Mutating a minibinder against a DUF473 domain-containing protein

The target was a DUF473 domain-containing protein from the TACK group, with the sequence: MRMEEYKIAVVISSGRAVISLLRYLSPLTSERIAMSLPLEGIVVNAGNAIYISLDIEGTLEGVTNQLKAGEVGMNVERKMMIIALRNIKLDFRATRLGIVREGLEVISAAKTGEKARIERI

The starting minibinder had the sequence: MIERLINALIFLLMEYLKAIRRAERAAASGSSSSSSAEEELEALGKQIKILLKKLLQEISESQ

Folding the sequences together gives this model.
């Protein structure tokens, strides 16, 4: 079966968000994330983006140094998933992963140090 | 969990170092953005302290 995207949920204390991992952006990393779920991560709320520290090996692919609001990327070196709350410019290269489909407002309320559970839908 | 906290702390420490450089450049130029740079440093420092406390708790509980 060929998959064009993987839908995942990010579950935090304030609720649940839905993200589509898009294979055409990051075929290796999207698949590795999807096949490793469920995972637990640690939230960092940077104001303009939510970062989630995950125990996942990513691959630098689909490279960007910027994300628009609602876009999802990954800092591969630091193993941090990035959920942009605003249009942001990064001072590092990131792998593009996908987009938030639902619950961007929920994600924006996540607190630094909070656990995030990531599940496949 | 300890490993994920360590990685998040390393990320924040790298961001803190970059913010220090931004604050130094703003102060050297005498620009109005120097107060914004100091606010960024304070916010990052607070988050570093939160994660460090949580890491120390996790280490203590793993004994």
């Amino acid at each position: 079966m060929r998959m064009e995207e993987y839908k995942i949920a990010v579950v935090i204390s304030s609720g649940r968000a839905v993200i589509s991992l898009l294979r055409y952006l990051s075929p290796l990393t999207s698949e590795r994330i999807a096949m490793s779920l469920p995972l637990e991560g640690i939230v960092v709320n940077a104001g303009n983006a939510i970062y989630i520290s995950l125990d996942i090996e990513g691959t630098l692919e689909g490279v960007t140094n910027q994300l628009k609001a609602g876009e999802v990327g990954m800092n591969v070196e630091r193993k941090m998933m990035i959920i942009a709350l605003r249009n942001i410019k990064l001072d590092f290269r990131a792998t593009r992963l996908g987009i938030v489909r639902e619950g961007l407002e929920v994600i924006s309320a996540a607190k630094t140090g909070e656990k995030a559970r990531i599940e496949r839908i | 969990m300890i490993e994920r906290l360590i990685n998040a702390l390393i990320f924040l420490l790298m961001e803190y170092l970059k913010a220090i450089r931004r604050a130094e450049r703003a102060a050297a130029s005498g620009s109005s953005s120097s107060s914004s740079a100091e606010e960024e440093l304070e916010a990052l420092g607070k988050q570093i302290k939160i994660l460090l406390k949580k890491l120390l708790q996790e280490i203590s509980e793993s004994q």

All structures and effects on binding described here were inferred by computation, not observed in experiments.

The first design carried L51->Q/K54->L in the binder's second helix, where L51 rested against target T112 and K54 against target G113. The modelled interface deteriorated sharply. The binder could no longer be placed reliably on the target, so there were no new contacts to interpret. Making the leucine polar may have been costly, but the effects of the two mutations could not be separated.

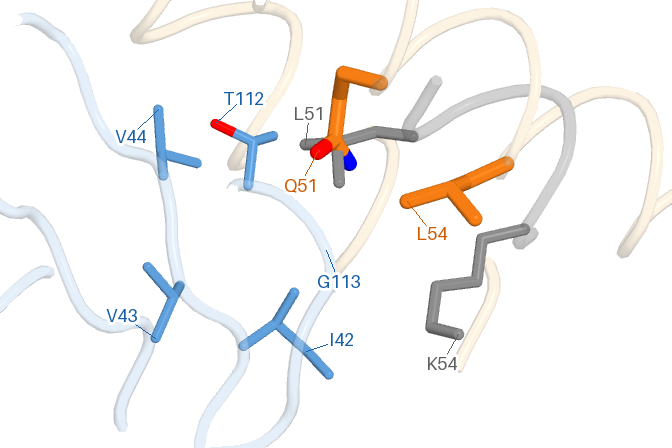
L51->Q/K54->L near target V44, T112 and G113, with old side chains in gray, new ones in orange and target residues in blue. Only one of the repeated predictions is pictured each time, with dashes for its possible hydrogen bonds; only those that persist from model to model count as bonds in the text.

M1->Y/R4->S altered the binder's N-terminus. M1 lay against target E40, I42 and K115, while R4 touched target E40, S53 and L54 and hydrogen bonded with the first two. This design was inferior by the score. The tyrosine kept I42 and K115 and bonded to the backbone of target G113, but the serine only grazed I42 and S53. Serine was possibly too short for this site, although the tyrosine may also have contributed.

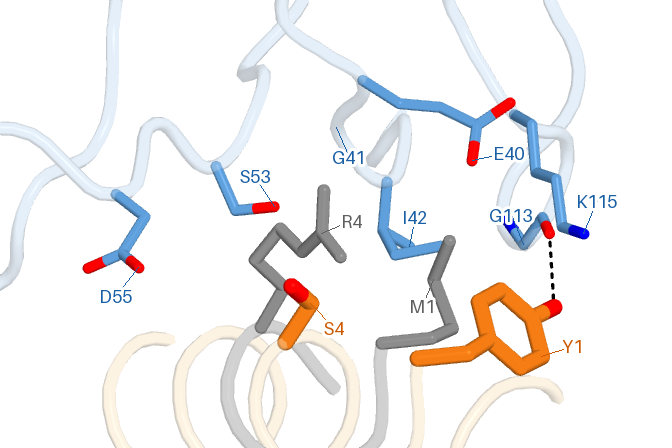
M1->Y/R4->S beside target E40, I42, S53, G113 and K115.

I10->Q/L51->Y replaced an isoleucine of the first helix that leaned on target R78, along with the leucine next to target T112. The result was far inferior by the score, and the binder's placement was again uncertain. Both designs that changed L51 had fared this way, hinting that the leucine mattered, though neither changed it alone.

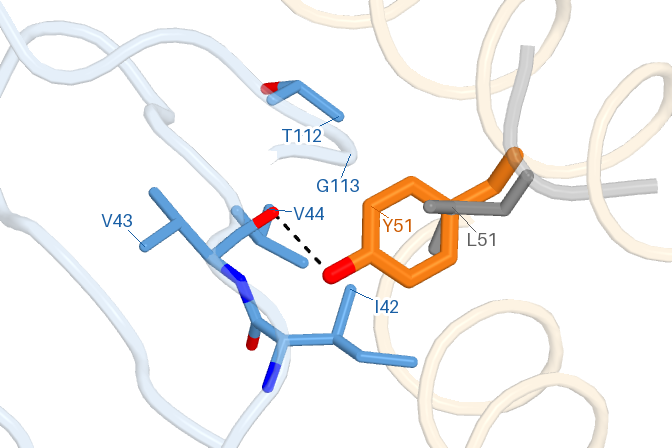
L51->Y near target I42, V44, T112 and G113.

L5->T put a small polar residue in the first helix, where leucine had pressed against target I42. The modelled interface improved greatly, and this design became the parent sequence. The threonine hardly reached I42, but farther along the helix, binder E15 gained contact with target F92 and binder K18 hydrogen bonded to the backbone of target D91. Removing bulk probably let the whole helix settle more favorably.

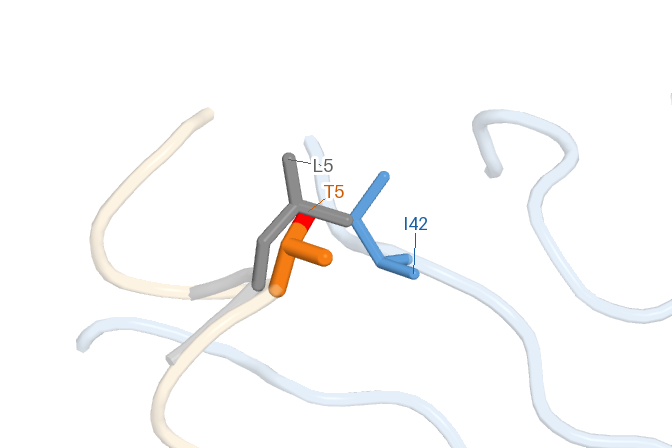
L5->T next to target I42.

I10->Y/F11->V changed neighbors in the first helix. I10 touched target R78, and F11 sat among target Y51, R78, M80 and F92. By the score, the design was far inferior to the parent sequence. The tyrosine still met R78, but the valine lost M80 and F92. Binder M1 also lost its contacts, while binder N7 gained hydrogen bonds to R78. A likely cause was that valine could not fill the largely hydrophobic site of the phenyl ring, though the tyrosine's share was unknown.

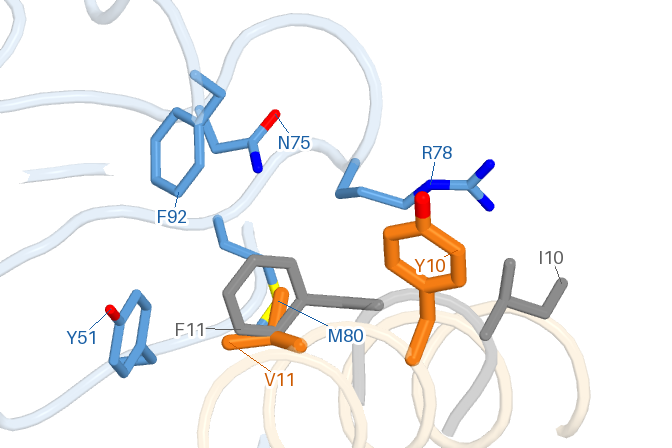
I10->Y/F11->V among target Y51, R78, M80 and F92.

R22->K exchanged one positive residue for another at a first-helix position that formed a salt bridge with target D91. A large deterioration of the modelled interface followed. The lysine made no lasting contact with the target, and binder E15 slipped off target F92. Charge alone was apparently insufficient, and the bridge seemed to need arginine's longer reach and broad guanidinium group.

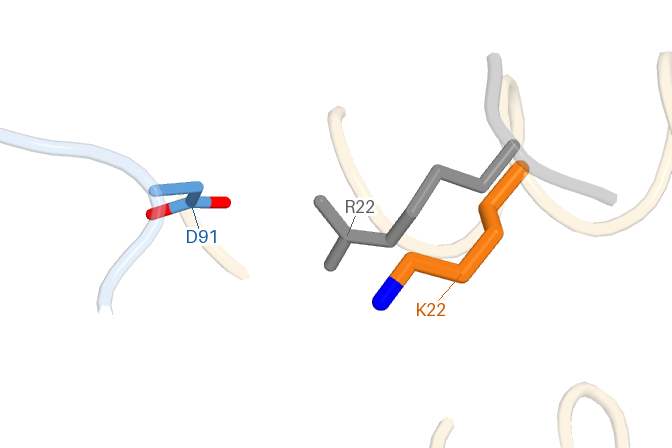
R22->K near target D91.

R4->Q/A43->M involved both helices. R4 contacted target S53, L54 and the backbone of target E40, whereas A43 had no regular partner. The design was superior by the score and became the parent sequence. The glutamine gave up E40 but kept L54 and a backbone hydrogen bond to S53, adding contact with target I42. The methionine reached target A46. Extra nonpolar contact at either position could have accounted for the gain.

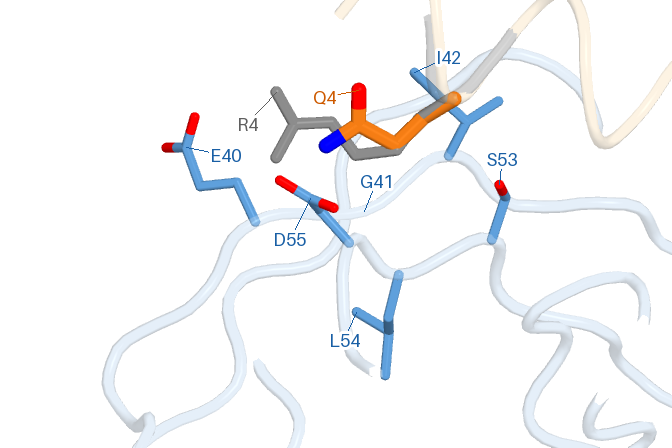
R4->Q beside target E40, I42, S53 and L54.

T5->Y placed an aromatic ring where threonine only brushed target I42. The modelled interface deteriorated. The tyrosine lay against I42, binder Q47 bonded to the backbone of target N45, and binder E58 paired with target K115. However, binder A8 lost target M80, and binder F11 lost target R78 and F92. As with leucine, bulk at position 5 seemed to buy local contact at the expense of the rest of the first helix.

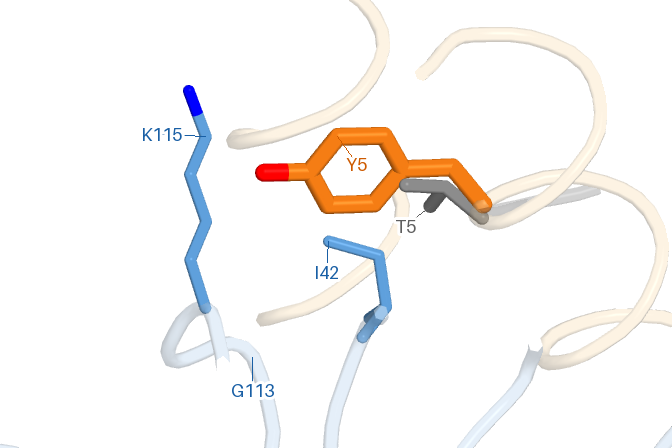
T5->Y near target I42, G113 and K115.

M1->D substituted an acid for the methionine lying across target E40, G41, I42 and K115. This proved inferior by the score. The aspartate found no stable partner, and binder Q4 let go of target I42 and S53, bonding to the backbone of target E40 instead. A short, negative side chain was probably a poor match for a site containing both an isoleucine and a glutamate.

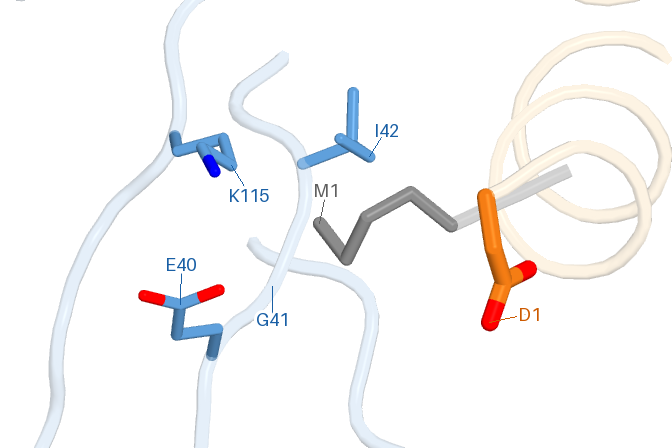
M1->D beside target E40, G41, I42 and K115.

M14->E/Q47->N changed a first-helix methionine that skimmed target R78 and a second-helix glutamine that touched and hydrogen bonded to target T112. The modelled interface improved, making this the new parent sequence. The glutamate lay along R78 and formed a salt bridge with it. The asparagine kept the T112 interactions, touched target V44 and bonded to the backbone of target N45. Both the complementary charge and the shorter amide were plausible contributors.

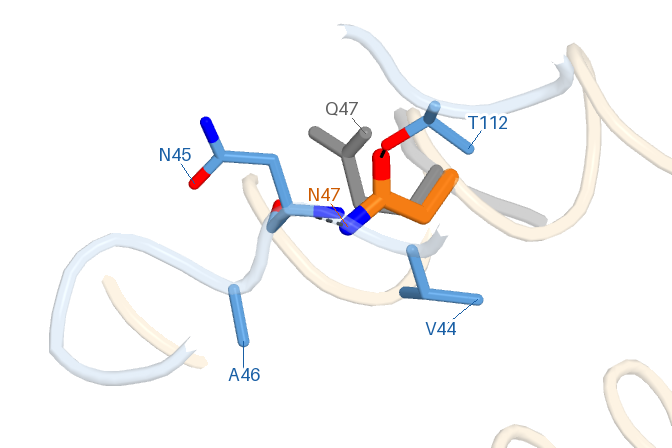
Q47->N among target V44, N45, A46 and T112.

E3->R/S32->K added a positive residue to each helix, at positions without persistent target contacts. The score was essentially unchanged, and the parent sequence was kept. The arginine and binder Q4 both touched target D55, and Q4 bonded to the backbone of target E40, while the lysine remained unengaged. These peripheral contacts apparently added little.

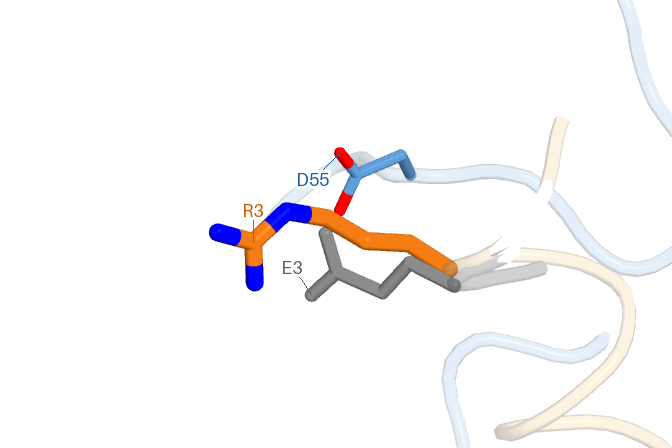
E3->R next to target D55.

In K18->V/G45->A, the first-helix lysine had held target D91 through packing, a salt bridge and a bond to its backbone, while the second-helix glycine had no partner. The modelled interface held about level. The valine retained only packing against D91, binder E15 shifted from target F92 to D91, and the alanine stayed out of contact. The lysine's charge thus looked dispensable, perhaps because binder R22 also paired with D91.

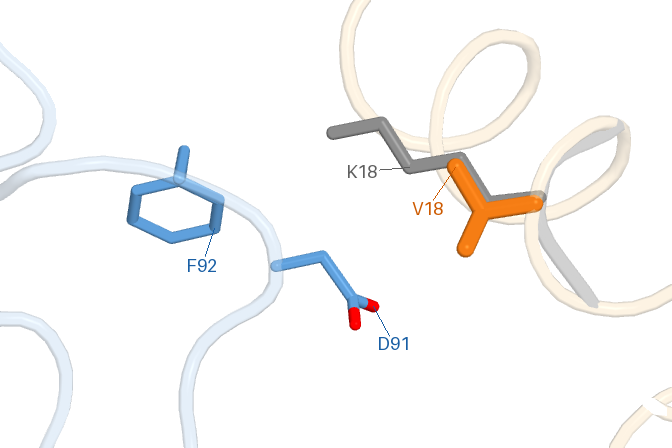
K18->V near target D91 and F92.

E14->D/M43->L shortened the acid paired with target R78 and swapped the methionine on target A46 for a branched residue. The design was neither superior nor inferior by the score. The aspartate kept the salt bridge without the packing, and the leucine still reached A46. Chemical class seemed to matter more than exact shape at these positions.

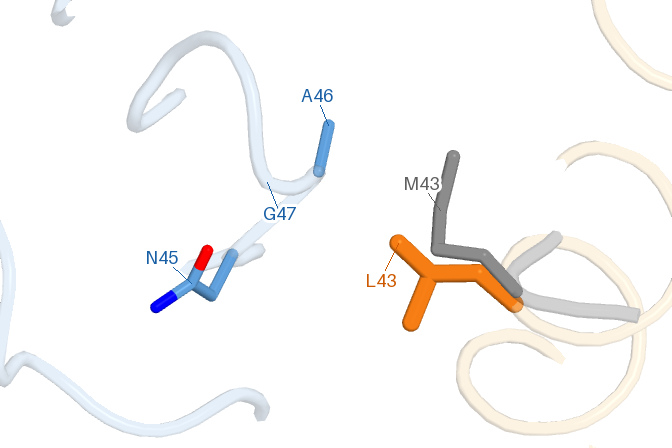
M43->L beside target N45, A46 and G47.

Q4->V/I50->T replaced the glutamine against target I42, S53 and L54 and a second-helix isoleucine against target T112. The score hardly moved. The valine touched target G41, I42 and S53, and the threonine stayed on T112. The hydrogen bond to S53 survived, and because it used the binder's backbone, it may explain why quite different side chains could serve at position 4.

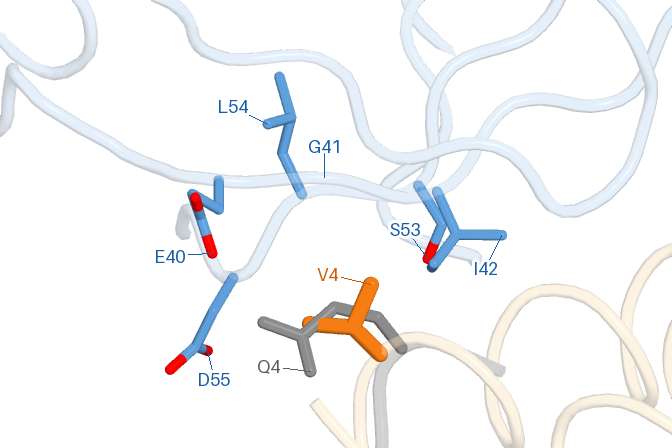
Q4->V among target G41, I42, S53 and L54.

E15->R reversed the charge of a glutamate that touched target F92 and sat close to the similarly negative target D91. The design scored on a par with the parent sequence. The arginine kept F92 and formed a salt bridge with D91, while binder F11 reached target N75 and binder K54 met target I42. Binder E14 also came near target E77, a possible offsetting repulsion, but the contacts did not clearly explain the lack of gain.

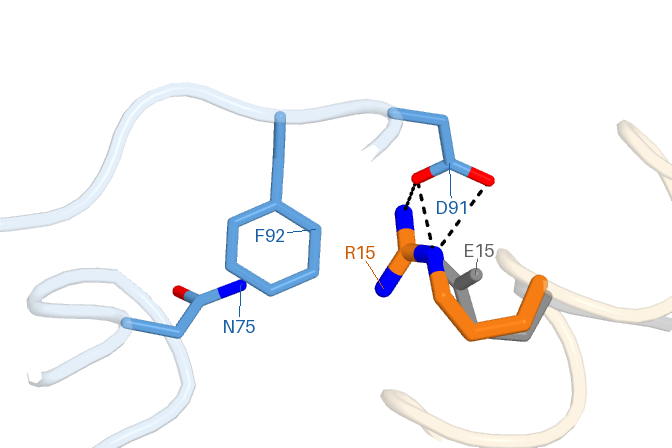
E15->R near target N75, D91 and F92.

E40->T changed the binder's own E40, a second-helix residue with no sustained target contact. The score remained much the same. The threonine was equally uninvolved, and although binder E15 lost target F92, that contact appeared to count for little.

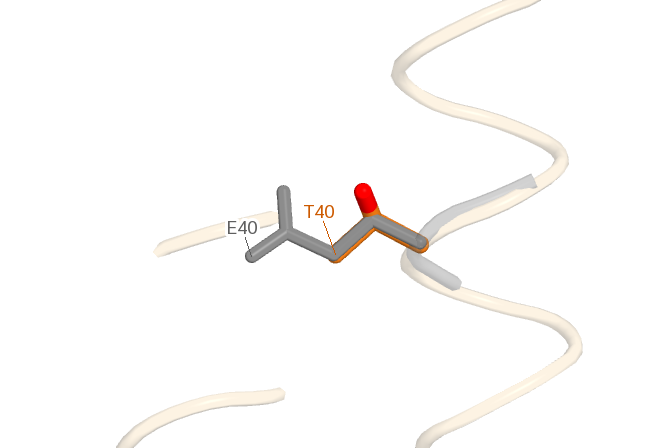
E40->T in the binder, with no target residue near enough to show.

K54->R/E58->V lay late in the second helix, where both original residues grazed target I42 and K54 also grazed target G113. The modelled interface neither improved nor deteriorated appreciably. The arginine settled on G113 and bonded to its backbone, the valine made no firm contact, and binder Q4 picked up target D55 and the backbone of target E40. Hydrogen bonds at an interface's edge compete with water, which may have limited their value.

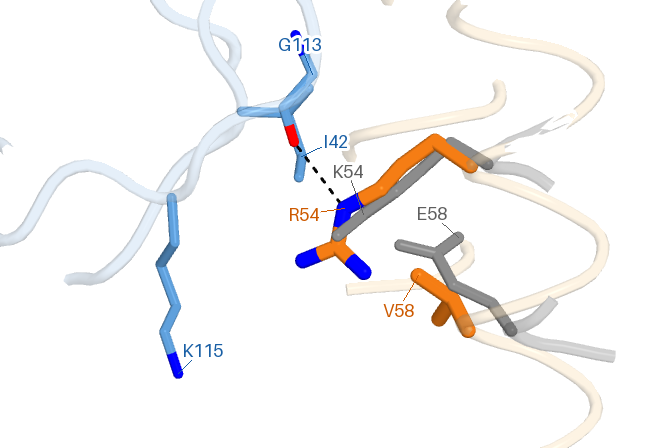
K54->R/E58->V beside target I42, G113 and K115.

Q4->E/E15->D put a charge in place of the glutamine on target I42, S53 and L54, and shortened the acid near target D91 and F92. By the score, this design was inferior. The new glutamate lost I42 and sat close to the negative target D55. The aspartate lost F92 while remaining near D91, and binder N47 lost target V44. Added repulsion and reduced packing probably both played a part.

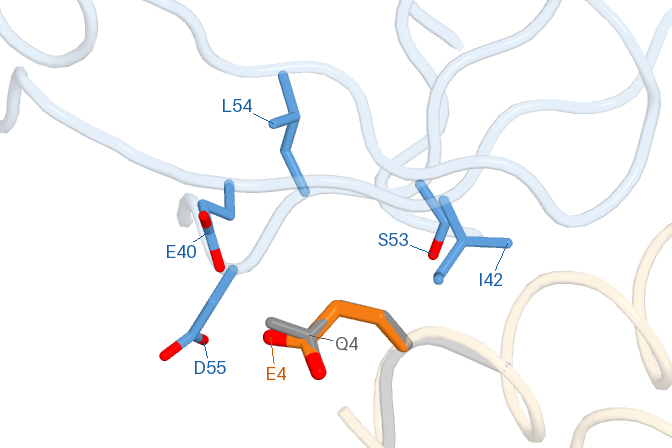
Q4->E near target I42, S53, L54 and D55.

The best design overall carried R4->Q/L5->T/M14->E/A43->M/Q47->N. It was far superior to the starting binder by the score, and its interface was predicted with confidence. Its sequence was: MIEQTINALIFLLEEYLKAIRRAERAAASGSSSSSSAEEELEMLGKNIKILLKKLLQEISESQ

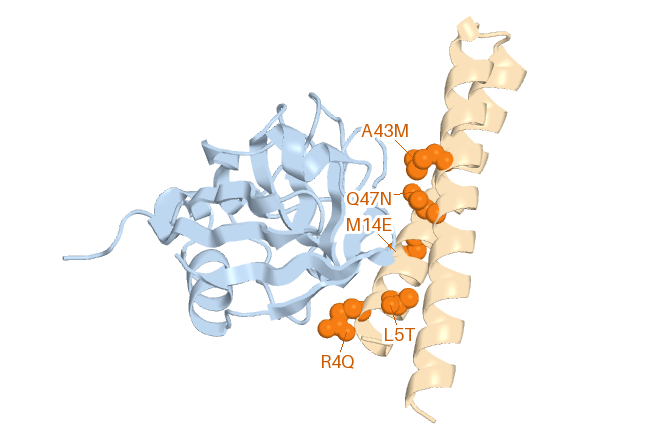
The whole final complex, with the target in pale blue, the binder in pale orange and side chains that differ from the start as orange spheres.

The predictions favored a first helix running from target I42 to target D91. Along it, they preferred methionine at binder position 1 over target I42 and K115, a small residue such as threonine at position 5, and arginine at position 22 to pair with target D91. Single mutations supported each of these choices. Paired mutations suggested keeping phenylalanine at position 11 among target Y51, M80 and F92, an acid at position 14 facing target R78, and glutamine or valine at position 4 beside target S53.

On the second helix, also judging from paired mutations, the predictions favored methionine or leucine at position 43 against target A46, asparagine at position 47 between target N45 and T112, and leucine at position 51 against T112. They argued against bulk at position 5, aspartate at position 1 and lysine at position 22, and less certainly against serine or glutamate at position 4 and a small side chain at position 11. Extra contacts from arginine at positions 3, 15 or 54 brought no clear gain in predicted binding.